Side-chain changes in a minibinder against a PTS EIIA domain

The binder covers a patch of an Enterococcaceae PTS EIIA type-1 domain-containing protein where strands, loops and helical segments bring hydrophobic side chains together with histidines and acidic residues. All structures and outcomes here are computed, with binding judged from models of the complex and never measured.

Target sequence: MFKFGKKMVISAPVSGKLKKLEMVQDDVFSEKMLGEGFAIEPTEEAIYAPCPEGQIVSVFPTKHAISLLAKDGKEILIHIGLDTVELKGKGFDILVSAGDFVTKETLLAKVNFSELAKCGKITDVIVVYTNLEANHKLKIAENIIVTAKESIGKI

Starting binder, 63 residues: MSKEEREKEREKKKELLKEIFEEAMKKGNFSKEELLNFVEMWKQEPGPPLETFENFLEKVKKR

Predicted starting complex, target first:
């Protein structure tokens, strides 16, 4: 008797400083135009899946974003940095492909955040849930340091 | 066009973009890549005219 209504554990996709989506310096994310979510200011290069189990739906051609479908049916968009589509893949080493099954232990990407910053880009790693019902609220701590793969909340 | 008028037009485009996203996500008739392409279009300076966003909204509603 397994139902999609059961809350899914959120794991940190990258080590860094966790913050509310509202604090991202980009209206699209901070006004939740693509959905509820959170952001991390990264301190490490390794990016992991933020859910216990899922499947990669797509890796964007410019490598700055990855979409995946969690086992519970939630659609997840991982957007790496702000305005990083302009880098046309520079600084991104994507290690997964569409169709791949992933867990929170799966390394999705290694990102040269130092290079992104040298190019003038904000490096926030942003996770949004793009198929939540209206008024679905995410409770997640803010302004704390997290380690990749660490449980940081439930959705 | 004054600074105030440009800001008001940009806000109108943003509200249309929000409505486009709400409808597209509800219907599932656009990919996440397509939605992010609309974001890039909105961020352009100079960007497309307001009519472009109005036309996209009508297209989303008809599909």
């Amino acid at each position: 008797m397994f139902k999609f209504g059961k809350k899914m554990v959120i794991s940190a996709p990258v080590s860094g400083k966790l913050k509310k989506l509202e604090m991202v310096q980009d209206d699209v994310f901070s006004e939740k135009m693509l959905g509820e979510g959170f952001a991390i200011e990264p301190t490490e290069e390794a990016i992991y899946a933020p859910c216990p189990e899922g499947q990669i739906v797509s890796v964007f051609p410019t490598k700055h974003a990855i979409s995946l479908l969690a086992k519970d049916g939630k659609e997840i968009l991982i957007h790496i940095g702000l305005d990083t589509v302009e880098l046309k893949g520079k600084g991104f080493d994507i290690l997964v492909s569409a169709g791949d099954f992933v867990t929170k232990e799966t390394l999705l990407a290694k990102v040269n955040f130092s290079e992104l910053a040298k190019c003038g880009k904000i490096t926030d790693v942003i996770v949004v849930y793009t198929n939540l019902e209206a008024n679905h609220k995410l409770k997640i701590a803010e302004n704390i340091i997290v380690t990749a793969k660490e449980s940081i909340g439930k959705i | 066009m004054s600074k105030e008028e440009r800001e008001k037009e940009r806000e109108k485009k943003k509200e249309l973009l929000k409505e486009i996203f709400e409808e597209a996500m509800k219907k599932g008739n656009f990919s996440k890549e397509e939605l992010l392409n609309f974001v890039e279009m909105w961020k352009q300076e100079p960007g497309p005219p307001l009519e472009t966003f109005e036309n996209f909204l009508e297209k989303v509603k008809k599909r």

The binder meets this surface with two helices. The first lies against target D27, E31, M33 and L34, while the second reaches target residues including V28, F60, H79 and V85. Each design is made from the template, meaning the best design so far, and compared with it. Mutations are always in the binder, and target residues are labelled as such.

The first design combines K18R and L36D. On the first helix, K18 forms a salt bridge with target E31 and touches target M33; on the second, L36 rests against target F60 and H79. Predicted binding is far weaker, and the model cannot place the binder reliably. Burying a carboxylate where leucine sat is a plausible cost, although this pair does not separate the two mutations.

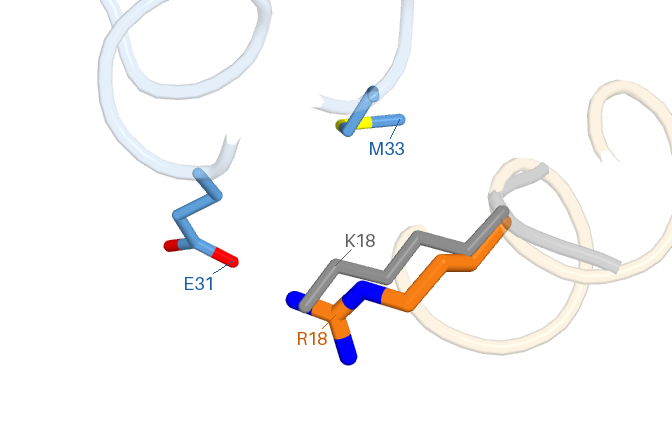
K18R beside target E31 and M33, with the variant laid onto the earlier pose, the old side chain gray, the new one orange and target residues blue. Dashes in these pictures mark polar contacts in a single prediction; the description keeps to bonds found in a majority of the models.

L17F enlarges a first-helix leucine that leans on target M33. The calculation strongly disfavors it. No trustworthy pose emerges, so it is only an inference that the rigid ring fits poorly in the space leucine occupies.

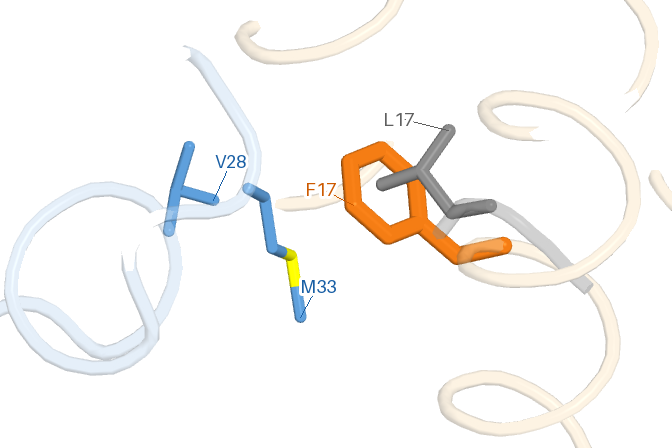
L17F with target V28 and M33.

R10V replaces a first-helix arginine that has no lasting contact with the target. Predicted affinity falls, and the binder's placement becomes uncertain. The contacts do not explain this, though valine's low helix propensity may contribute.

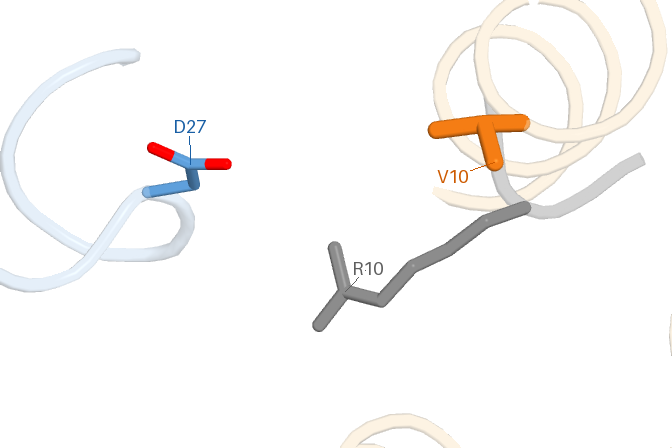
R10V with target D27.

K18M and K32R alter a lysine on each helix. K18 pairs with target E31, while K32 pairs with target E75 and touches target T130. This design is expected to be a much weaker binder, and its new contacts cannot be read with confidence. Methionine cannot keep a salt bridge and arginine brings a bulkier charged group, so either could be responsible.

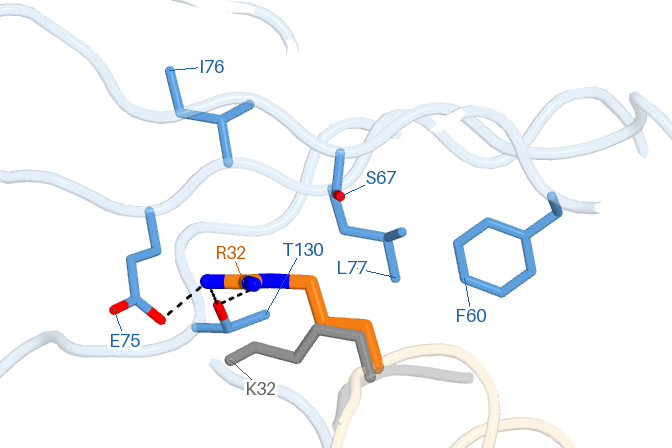
K32R with target F60, S67, E75, I76, L77 and T130.

K32Y and E33L change neighbors on the second helix, the lysine that pairs with target E75 and a glutamate lying against target F60 and P61. By the model, the result is less likely to bind. It has no dependable pose, and the loss cannot be assigned to either mutation.

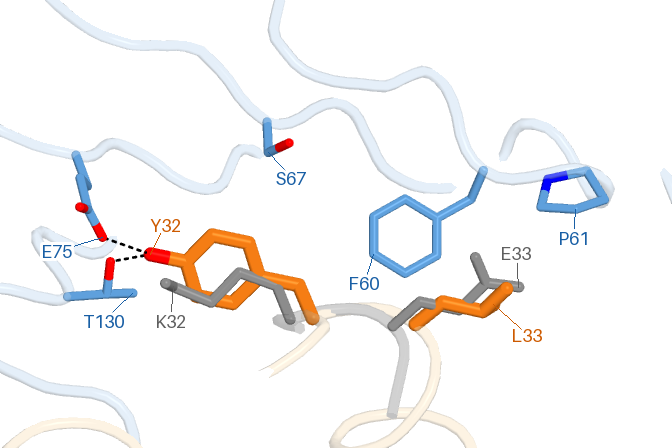
K32Y and E33L with target F60, P61, S67, E75 and T130.

M25F puts an aromatic ring in place of a first-helix methionine that touches target L34. Predicted binding is weaker. The model settles on no clear arrangement, but a rigid side chain with no polar group may be a poor match for this stretch of target loop.

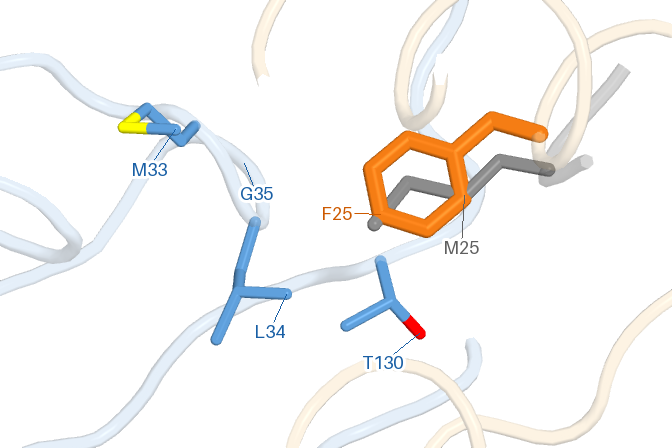
M25F with target M33, L34, G35 and T130.

K18R now appears with E33K, changing the lysine paired with target E31 and the glutamate beside target F60 and P61. The calculation disfavors the combination. With the pose again unresolved, the charge reversal at position 33 is a possible cause but not an isolated one.

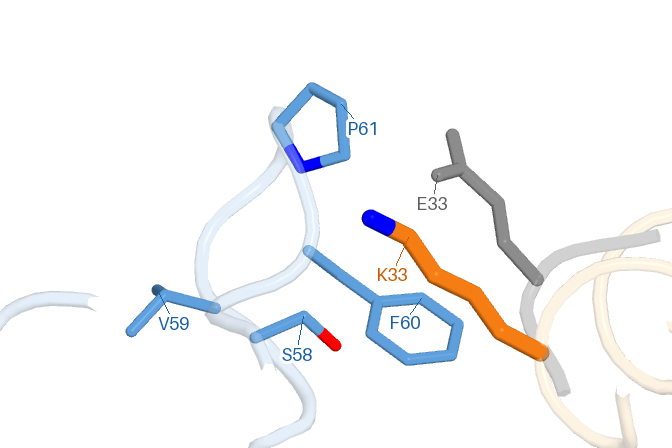
E33K with target S58, V59, F60 and P61.

K32I and E40Y replace two charged residues on the second helix. K32 has its salt bridge to target E75, and E40 lies against target V85. Predicted affinity rises sharply, and this design becomes the template. I32 sits against target L77 and T130, Y40 meets target V85 and E86, and binder L36 gains contact with target L34. Better hydrophobic packing seems to outweigh the lost salt bridge, though the credit belongs to the pair.

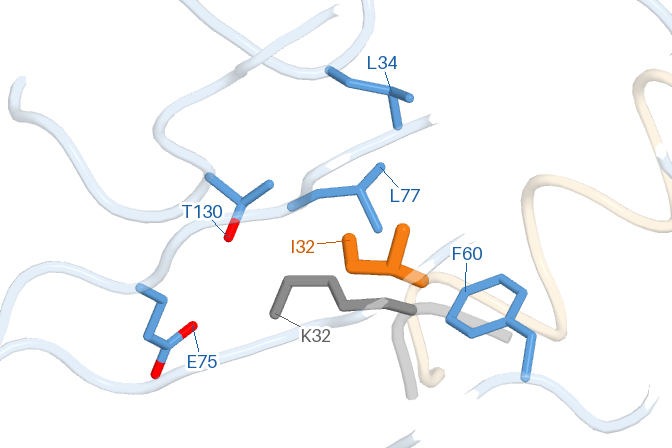
K32I with target L34, F60, E75, L77 and T130.

M25K and I32L come next. In this template M25 touches target L34 and T130, and I32 touches target L77 and T130. The design is expected to be a weaker binder. K25 hydrogen bonds to the backbone of target L132, L32 keeps only target T130, and binder L36 trades target L34 for target L77. Reduced packing at either mutated position could account for the decline.

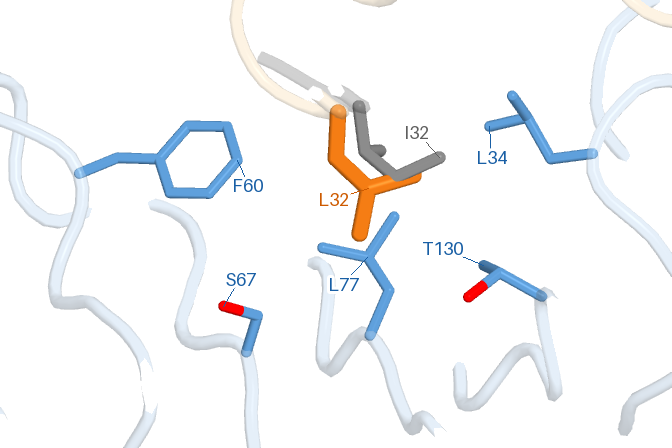
I32L with target L34, F60, S67, L77 and T130.

F21L shrinks a first-helix residue that lies over target M33 and L34. The calculation favors it, and L21 is carried forward. Leucine keeps the same partners, and the differences appear on the other helix: L36 reaches target L77, and Y40 both touches and hydrogen bonds to target H64. Meanwhile E33 leaves target P61 and Y40 leaves target E86. The smaller side chain may let the whole binder settle into a better position.

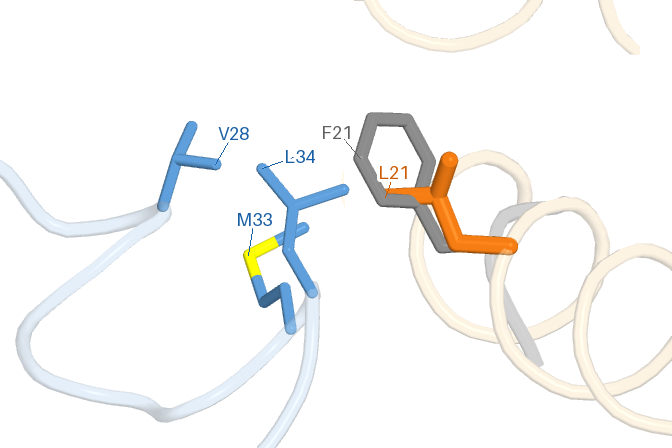
F21L with target V28, M33 and L34.

K43R keeps the charge of a second-helix lysine that bridges target D26 and D83. Predicted affinity falls. Arginine pairs with target D26 alone, which suggests that lysine's compact ammonium group fits between these aspartates better than a broad, flat guanidinium.

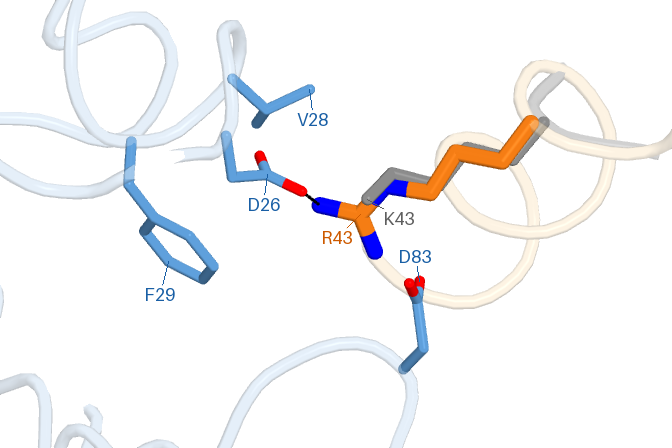
K43R with target D26, V28, F29 and D83.

K18R is then made by itself, at the lysine contacting target E31 and M33. Predicted binding is about the same, and the template keeps K18. Arginine preserves those interactions. Elsewhere, Y40 gives up hydrogen bonds to target H64 and H79 and touches target E86, while E33 regains target P61. This tolerance points toward L36D and E33K as the liabilities in the earlier pairs, though those used a different template.

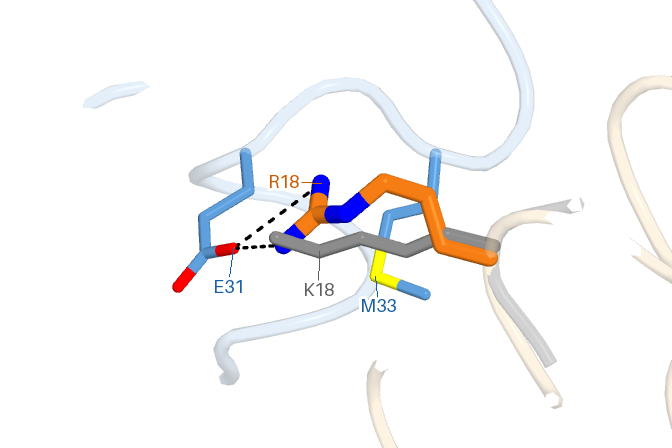
K18R with target E31 and M33.

K14N shortens and neutralizes a first-helix lysine that forms salt bridges with target D27 and E31. The model finds this design less likely to bind. Asparagine only grazes target M33, and probably lacks both the reach and the charge to engage the acidic pair.

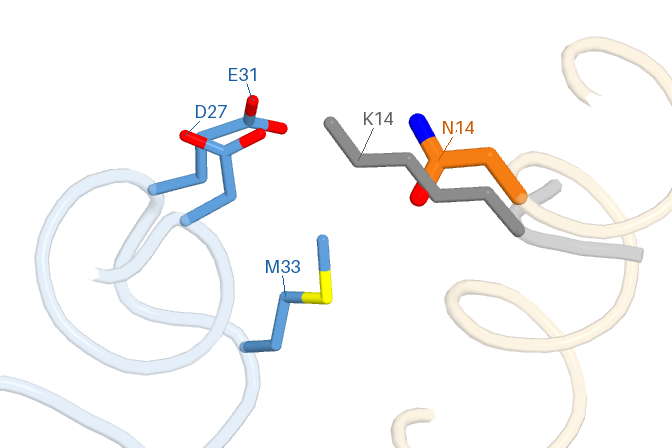
K14N with target D27, E31 and M33.

I32F and K43A change the isoleucine against target L77 and T130 and the lysine between target D26 and D83. Predicted affinity falls steeply, and the binder adopts a different pose. F32 now lies on target V85, and A43 has no persistent partner. Losing the salt bridges, adding a bulky ring, or both may dislodge the second helix.

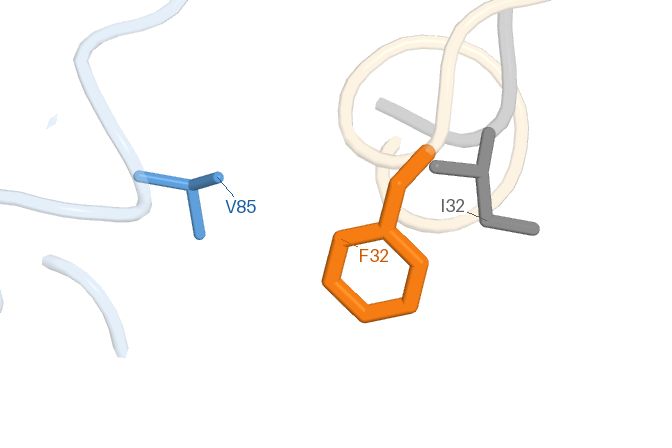
I32F with target V85, the old binder laid onto the new pose.

M25Y places tyrosine where methionine touches target L34. Predicted affinity is essentially unchanged, so the template stands. Y25 lies against target L34 and T130 and hydrogen bonds to the backbone of the former. I32 gains target S67, and V39 takes over from L36 in touching target L34. The added interactions may only just repay the cost of accommodating a ring.

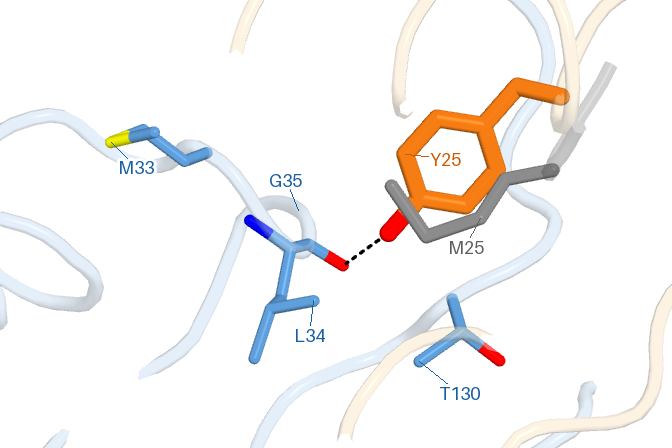
M25Y with target M33, L34, G35 and T130.

I32M exchanges the branched side chain on target L77 and T130 for a flexible one. The calculation shows no real preference, and I32 stays. Methionine retains only target T130, while Y40 shifts its hydrogen bonding from target H64 and H79 to target E86, and E33 regains target P61. These gains and losses may roughly cancel.

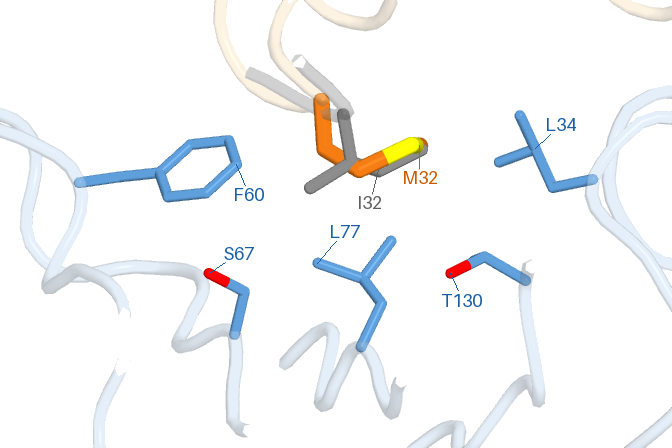
I32M with target L34, F60, S67, L77 and T130.

L21V further shortens the residue covering target M33 and L34. Predicted binding is weaker. Valine scarcely reaches either one, and binder K14 loses its packing against target D27. Taken with F21L, this suggests a preferred size, with phenylalanine too bulky and valine too short.

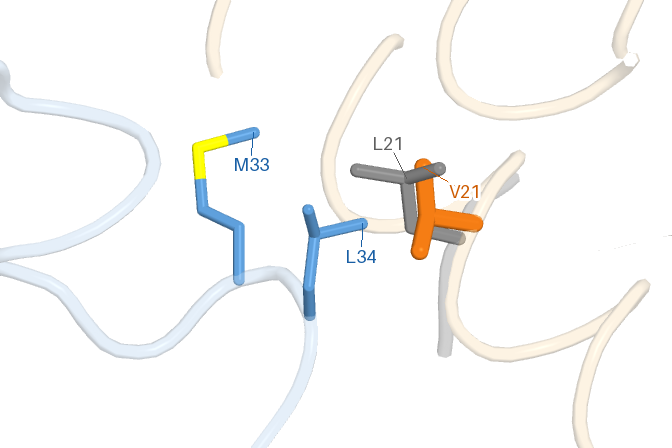
L21V with target M33 and L34.

M25Q replaces the methionine on target L34 with a polar side chain of similar length. This design is expected to be a stronger binder and becomes the template. Q25 hydrogen bonds to the backbone of target L34 and T130. I32 extends its contacts to target S67, E75 and I76, while L36 loses target L34. A slim amide that links these loops plausibly suits the site better than methionine or either ring, and the lysine tried earlier bonds elsewhere.

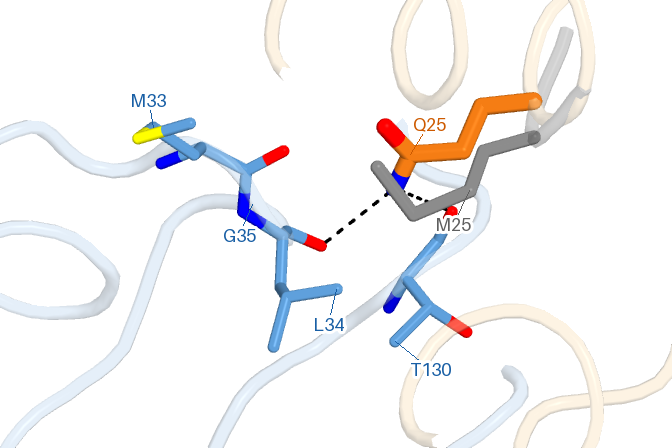
M25Q with target M33, L34, G35 and T130.

This last template ranks best overall. It carries F21L, M25Q, K32I and E40Y, its interface is modelled with confidence, and its predicted binding is far stronger than that of the starting design.

Final binder sequence: MSKEEREKEREKKKELLKEILEEAQKKGNFSIEELLNFVYMWKQEPGPPLETFENFLEKVKKR

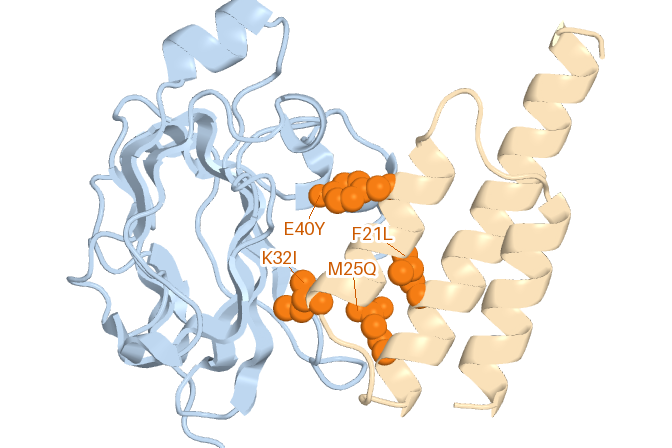
The whole final complex, with the target pale blue, the binder pale orange and the side chains that differ from the start as orange spheres.

Against this target, the predictions favor moderately sized hydrophobic side chains in the middle of the interface. On the first helix, L17 covers target M33, and L21 covers target M33 and L34. On the second, I32 lies against target L77 and T130, with methionine about as good, and L36 meets target F60, L77 and H79. V39 and W42 cover target V28 but are never varied. The favored designs also offer hydrogen bonds, from Q25 to the target's loop backbone and from Y40 to target H64 and H79.

For the target's acidic residues, the predictions favor positive partners: lysine at 14 for target D27 and E31, lysine or arginine at 18 for target E31, and lysine in preference to arginine at 43 for target D26 and D83. They disfavor phenylalanine at 17, 21 and 25, valine at 10 and 21, and asparagine at 14. Aspartate at 36, lysine at 33 and aromatic rings at 32 also look worth avoiding, although that evidence comes only from paired mutations.